The target is Ycf3 from Teleostei, possibly a single domain of the full protein. The site considered here is a largely helical surface that mixes hydrophobic side chains with polar and charged ones and includes a short loop. The binder is a helical miniprotein of 79 residues. All structures and effects described here are predictions from computation, and none has been checked by experiment.

Target sequence: MISEIINRSFQINPLHVHFVFNMKESEGFFLNALKINPSAASCHGNLAVLYHRWGKLDLAKKHYEMSLKLDPNAPGTKENYNMLRRKLEQQQRKTIV

Starting binder sequence: SPPMTAAQLEEKALYLLNSADVAADAGDERRARRRLDRLFRVIREARRAAGDDPDDNRFIAGLDEEGRALLEEVRRASR

Structure prediction before any mutation:
Amino acid sequence: MISEIINRSFQINPLHVHFVFNMKESEGFFLNALKINPSAASCHGNLAVLYHRWGKLDLAKKHYEMSLKLDPNAPGTKENYNMLRRKLEQQQRKTIV
Amino acid sequence: SPPMTAAQLEEKALYLLNSADVAADAGDERRARRRLDRLFRVIREARRAAGDDPDDNRFIAGLDEEGRALLEEVRRASR
């Protein structure tokens, strides 16, 4: 794996494999796409799972909700949103008690 | 309907990879594995659609490498 990456991309180190899909670059791509089409459900869905993976849970929630508003039948988005909601509820209960 | 472009398949693959990671983080191994299986199928389609395009092939290779790394992580966590 590491040697294959080095052979394909000069100056790649092991941490660069983890950053091939740099969250900041992915965020920029989808935010630029939303400037062109603010109602693109797939862009909101991608931003939602990106922010969820990143740990920016408030932003993830916003984009999950927008994605489901624009396309209620988007595959997998409702399940991801439910996972986020359970995580947020667990964190809130843990903080109170 | 027309066949999906390499760019469309790459977007779908990125969504599946991130969604698999979300499921794995939540401890939902079965869902994570299902999404990774679908990811690898979409990657095969994306390679065919990309042809010899160097930017597409580089991006698809990265998707594949990160997907395999995540699959190994999921397998290890289930031990």
């Amino acid at each position: 794996m590491i040697s294959e990456i080095i052979n394909r991309s000069f100056q790649i180190n092991p941490l660069h494999v983890h950053f091939v899909f740099n969250m900041k670059e992915s965020e920029g791509f989808f935010l630029n796409a939303l400037k062109i089409n603010p109602s693109a459900a797939s862009c909101h869905g991608n931003l939602a799972v990106l922010y969820h993976r990143w740990g920016k849970l408030d932003l993830a929630k916003k984009h999950y909700e927008m994605s489901l508003k624009l396309d209620p039948n988007a595959p997998g988005t409702k399940e991801n949103y439910n996972m986020l909601r359970r995580k947020l509820e667990q964190q809130q209960r843990k903080t109170i008690v | 309907s027309p066949p999906m472009t390499a760019a469309q398949l790459e977007e779908k693959a990125l969504y599946l990879l991130n969604s698999a990671d979300v499921a794995a983080d939540a401890g939902d191994e079965r869902r994570a594995r299902r999404r990774l299986d679908r990811l690898f199928r979409v990657i095969r389609e994306a390679r065919r659609a990309a042809g010899d395009d160097p930017d597409d092939n580089r991006f698809i290779a990265g998707l594949d490498e990160e997907g395999r790394a995540l699959l190994e992580e999921v397998r290890r966590a289930s031990r």

At the outset, the binder's first helix lies across the site. Its E11 and L14 meet target F30, its Y15 rests against target G45, N46 and V49, and its N18 and D21 reach target R53. The second helix faces target E79, N80 and M83. Each variant is built on the best design so far, called the template, and is compared with it.

The sequence containing Y15I + D21A + E65D is predicted to bind the target far more loosely. No reliable bound arrangement emerges, so we can only consider what is removed. Binder Y15 loses its ring and the hydroxyl that can bond to the target around P75, T77 and N80. Binder D21 loses the charge that pairs with target R53, while E65 has no lasting contact to lose. The first two substitutions are the likelier causes, but their effects cannot be separated.

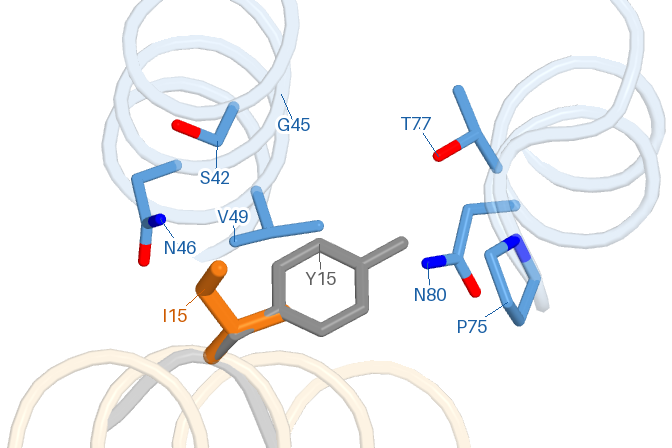
Y15I laid onto the template's pose near target G45, N46, V49, T77 and N80, with the old side chain in gray, the new one in orange and target residues in blue. Here and below, any dashes link polar atoms that lie close in one sampled model; the description keeps to bonds found in a majority of the models.

Put simply, Y15F is expected to make this binder stick to the target more tightly. Phenylalanine keeps the ring against target G45, N46 and V49 but gives up the tyrosine's hydrogen bonds to P75, T77 and N80. It now also rests against target G76 and T77 and has a backbone hydrogen bond with N46. Elsewhere, binder F59 picks up target I6. A buried hydroxyl must repay the cost of leaving water, and this spot seems better served by a plain hydrophobic ring. The variant becomes the template.

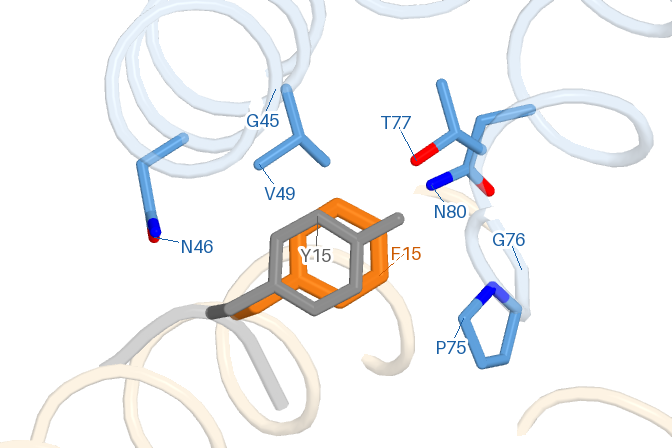
Y15F among target G45, N46, V49, G76, T77 and N80.

Carrying R35E, the modelled complex appears about as stable as the template. In the template, R35 on the binder's second helix forms a salt bridge with target E79 and a hydrogen bond with N80. Glutamate loses both and puts a negative charge near E79, which would normally be costly. However, binder R31 gains a hydrogen bond to target N80 and may compensate, even as binder E66 loses touch with target H18. The substitution is not kept.

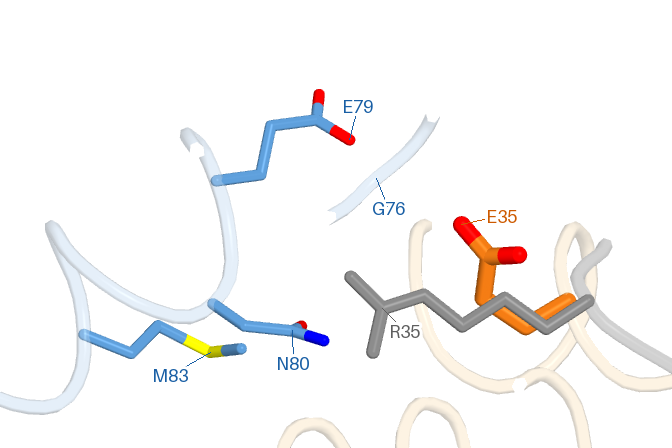
R35E beside target E79, N80 and M83.

What E65T does, basically, is leave predicted binding as it was. Binder E65, on the third helix, only grazes target H18, and threonine makes no lasting contact. Little is lost or gained, and the template stays.

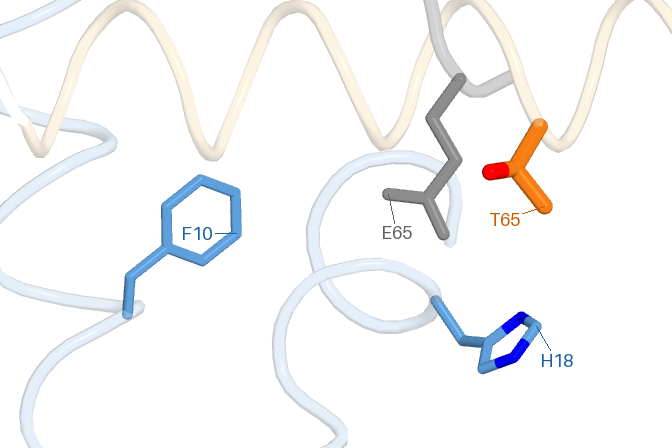
E65T with target F10 and H18.

The variant containing R34M + R58F + E66Q is computed to bind more loosely. Binder position 34 loses a marginal contact with target E79, and position 58 leaves target F10. The largest change is at binder E66, which in the template lies along target H18 through F21 and hydrogen bonds to the backbone of F19 and V20. Glutamine only brushes H18 and F19, and binder L14 also loses target F21. A carboxylate is a strong acceptor for backbone NH groups, so its removal is a plausible cause, though it is not tested alone.

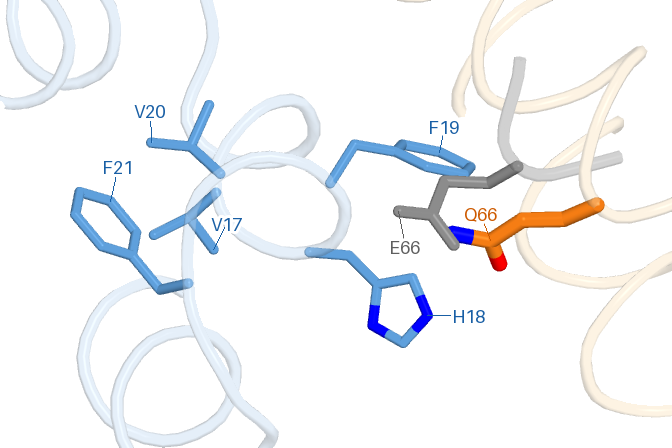
E66Q alongside target H18, F19, V20 and F21.

In the prediction, E65R makes the binder stick less tightly. Like threonine at this position, arginine makes no lasting contact, but this time the binder shifts on the target. Since threonine removes the negative charge without penalty, the added positive charge or length may be responsible. The contacts themselves do not explain the result.

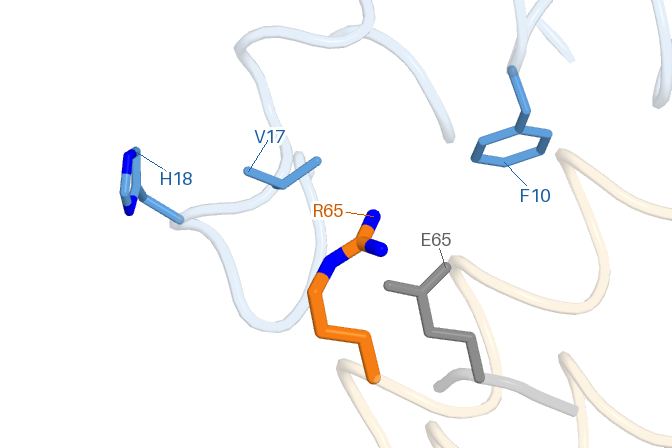
E65R with target F10, V17 and H18.

With S19N, the modelled complex appears far less stable than the template. Binder S19, on the first helix, hydrogen bonds to target N80, and with asparagine no dependable pose is found. Asparagine can also form hydrogen bonds, but it is larger and less comfortable in a helix. The position probably has room only for a small side chain.

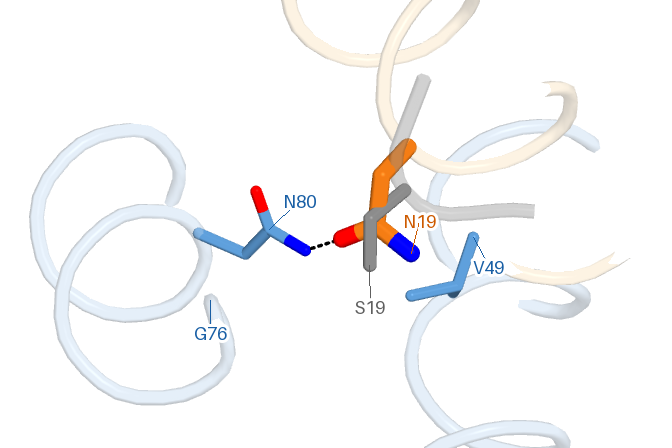
S19N near target V49, G76 and N80.

The computed effect of R35H is to reduce binding. The binder's salt bridge to target E79 and hydrogen bond to N80 give way to glancing contacts with those residues. Loss of positive charge cannot be the whole reason, because glutamate is tolerated here. Histidine may be too short to bond well, and the compensating bond from binder R31 seen with glutamate does not appear.

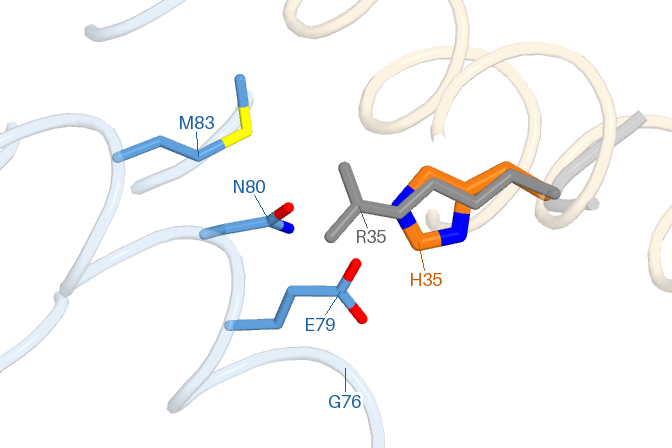
R35H facing target E79 and N80.

The sequence containing N18F is predicted to bind far more loosely. Binder N18, on the first helix, sits against target V49 and hydrogen bonds to R53. Phenylalanine keeps V49 and reaches target V20 and L50, but the hydrogen bond disappears and the binder moves. Binder L14 loses target F21, and binder E66 loses target H18. New hydrophobic contact apparently cannot make up for a lost polar bond and a disturbed fit.

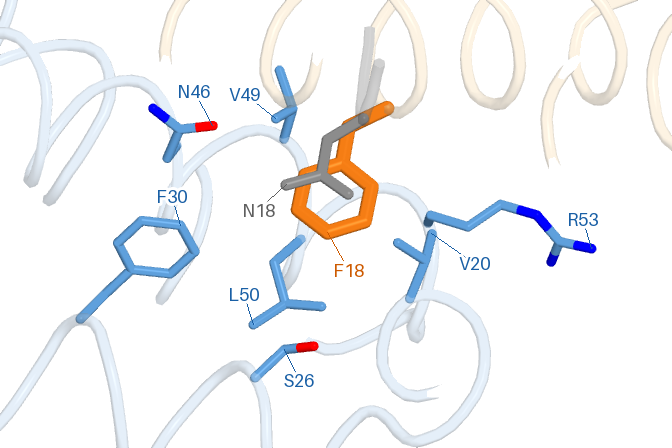
N18F among target V20, V49, L50 and R53.

F15M + D56T + R58L is expected to make the binder stick far less tightly. No credible pose remains. In the template, binder F15 fits against the target around G45 and G76, while on the third helix D56 hydrogen bonds to target S3 and R58 rests on target F10. Methionine is hydrophobic but flexible, and may fill the space of a flat ring poorly. The other two substitutions could also contribute.

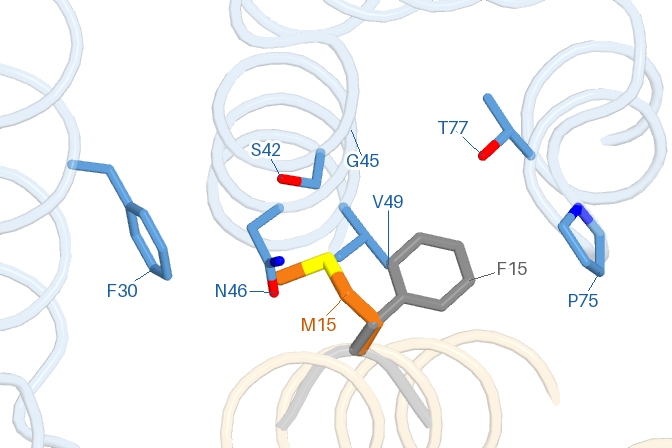
F15M laid onto the template's pose near target G45, N46, V49 and T77.

Carrying F15R, the complex appears far less stable in the prediction. Again there is no reliable pose, and here a single substitution is responsible. Target G45 and G76 have no side chains, leaving a surface that a ring can approach closely, with V49 alongside. Arginine would bring a flexible, charged group into that space with no acidic partner among the ring's contacts. Binder position 15 therefore looks like an anchor.

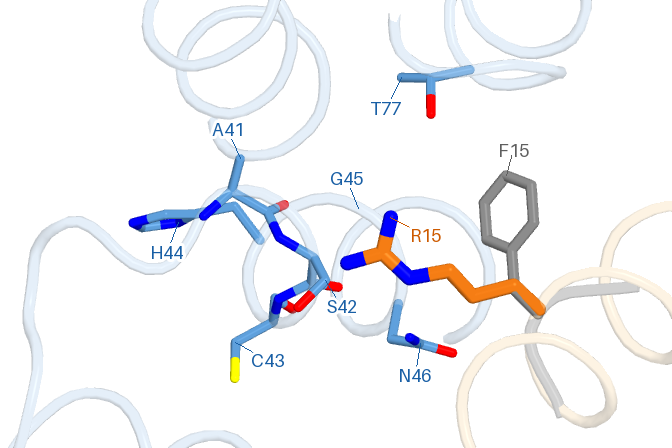
F15R laid onto the template's pose near target S42, G45, N46 and T77.

What R34H + R58Y + E66H does is lower predicted binding. Binder H34 has no lasting contact, and Y58 preserves the contact with target F10. Binder H66 touches target F21 but lacks the glutamate's hydrogen bonds to the backbone of F19 and V20. Those bonds are also lost in the weaker variant containing E66Q, which strengthens the case for glutamate, although both variants alter positions 34 and 58 as well.

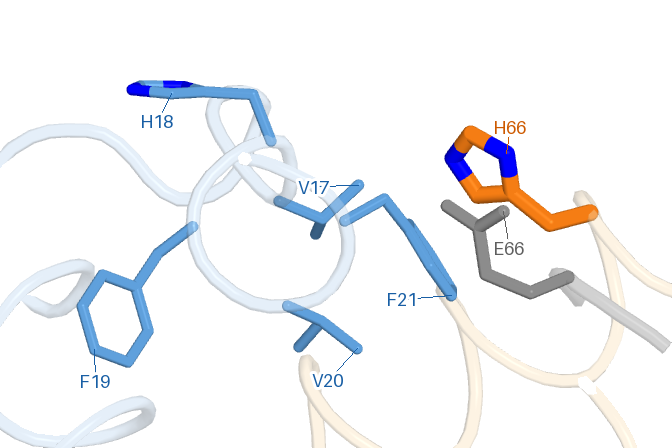
E66H alongside target H18, F19, V20 and F21.

The variant containing N18I is computed to bind far more loosely. Isoleucine keeps the contact with target V49 but cannot hydrogen bond to R53. The binder shifts, its L14 loses target F21, and its E66 gains target V17. Isoleucine is much closer to asparagine in size than phenylalanine is, so the shared outcome suggests that position 18 needs its polar group.

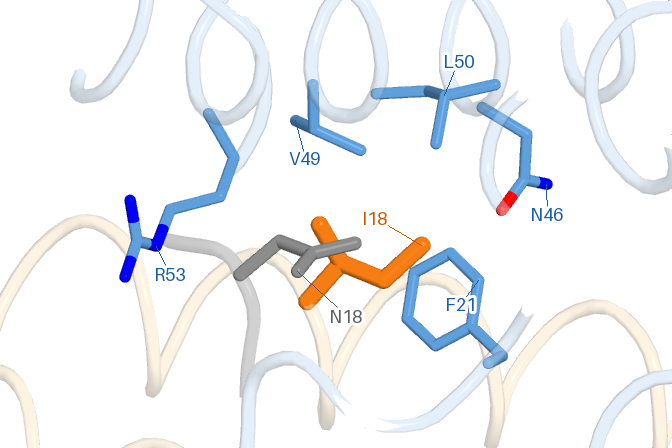
N18I beside target N46, V49 and R53.

Put simply, V22Q + D55S + E66N should, by the prediction, make the binder stick far less tightly. No trustworthy pose is obtained. Binder V22 normally nestles among target V49, H52 and R53, where glutamine is longer and more polar. Binder D55 only skims target S3 and N7, while asparagine at 66 shortens and neutralizes the group that bonds to the target backbone. Positions 22 and 66 are both reasonable suspects.

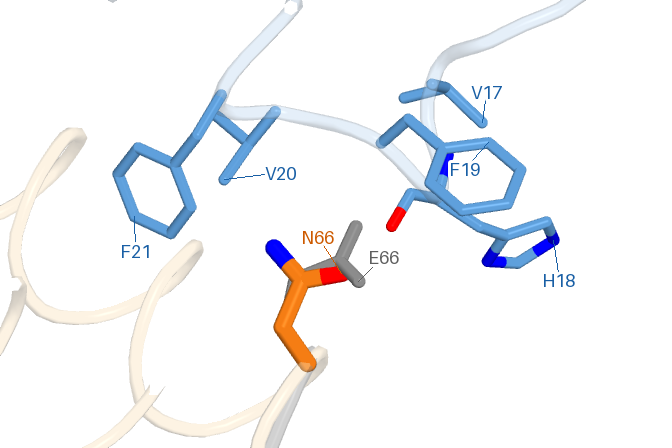
E66N laid onto the template's pose near target H18, F19, V20 and F21.

With L63F, the modelled complex appears less stable than the template. Leucine, on the binder's third helix, rests against target F21, whereas phenylalanine loses that contact and only grazes V20. A new salt bridge between binder D25 and target K87 does not make up the difference. The larger, stiffer side chain seems to fit this spot less well.

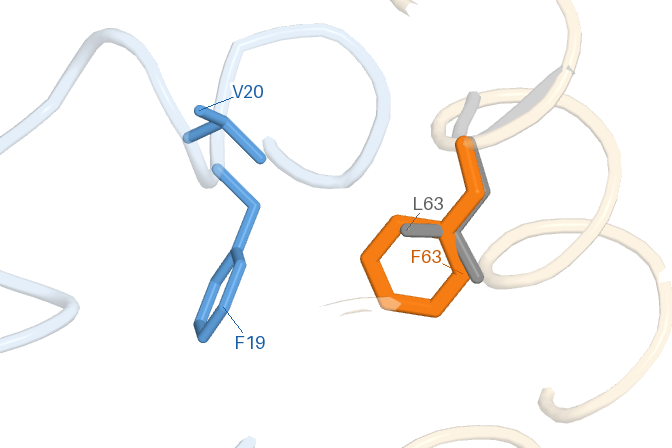
L63F near target F19 and V20, with the old binder laid onto the new pose.

What R35Y does, basically, is boost predicted binding. Tyrosine gives up the salt bridge but hydrogen bonds to both target E79 and N80, and the gain comes despite binder L14 losing target F21. Taken with the glutamate and histidine variants, this suggests that reach and hydrogen bond geometry matter more than charge at binder position 35. A rigid ring can hold a hydroxyl far from the helix while giving up less freedom than arginine does. This variant is the new template.

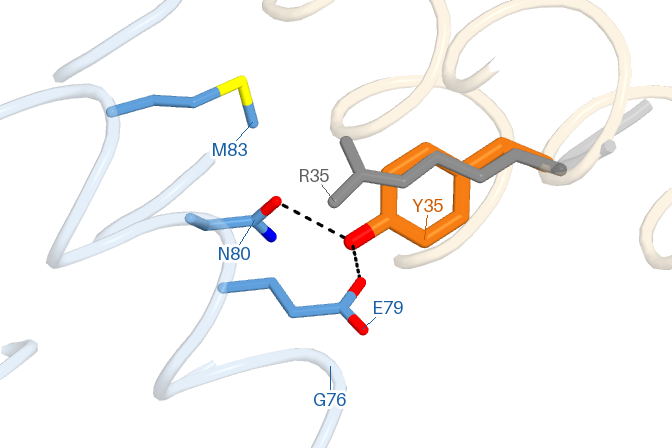
R35Y with target G76, E79, N80 and M83.

The sequence containing E11Q + R33L + F59T is predicted to bind more tightly. On the binder's first helix, E11 hydrogen bonds to target S42, whereas Q11 lies against target F29 and F30. A neutral amide is plausibly easier to place beside aromatic rings than a carboxylate. Binder position 33 has no lasting contact before or after, and T59 gains only a light touch on target F19. The whole binder also shifts, so no single substitution can take the credit. All three are kept.

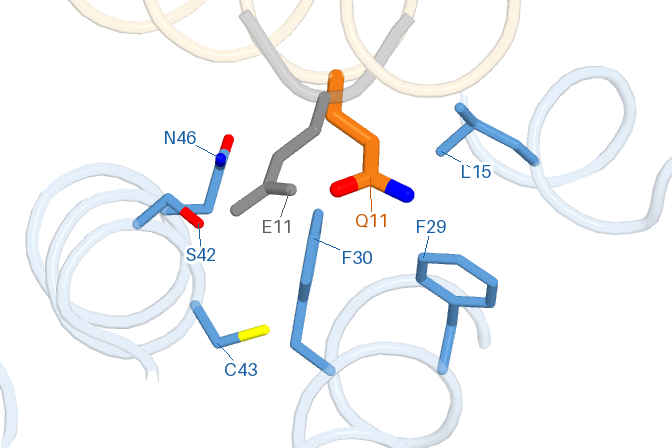
E11Q near target F29, F30 and S42.

The best design overall is thus the starting sequence with E11Q + Y15F + R33L + R35Y + F59T. It is predicted to bind far better than the start, and its interface is modelled with confidence.

Final binder sequence: SPPMTAAQLEQKALFLLNSADVAADAGDERRALRYLDRLFRVIREARRAAGDDPDDNRTIAGLDEEGRALLEEVRRASR

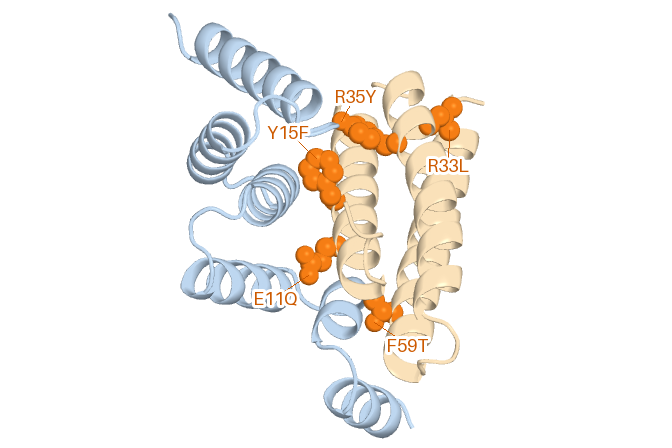
The final complex, with the target in pale blue, the binder in pale orange and the side chains that differ from the start as orange spheres.

For this target, the predictions favor a first helix anchored by phenylalanine at binder position 15, against target G45, N46, V49 and G76. Beside it they favor asparagine at 18, bonded to target R53, and a small serine at 19, bonded to target N80. Binder D21 pairs with target R53 and V22 meets H52, R53 and M83, though neither is tested alone. Binder Q11, L14 and L17 cover the target's aromatic patch of F19, F29 and F30.

On the second helix, the predictions favor tyrosine at 35, reaching target G76, E79 and N80, with binder R31 supplying a salt bridge to E79. On the third, they favor leucine at 63, which ends up against target F19, and, less certainly, glutamate at 66 to bond with the target backbone at V20. They disfavor arginine at 15 or 65, hydrophobic replacements at 18, asparagine at 19, histidine at 35 and phenylalanine at 63. Variants that remove the ring at 15 or the carboxylate at 66 all fare worse in the predictions, so both are best retained.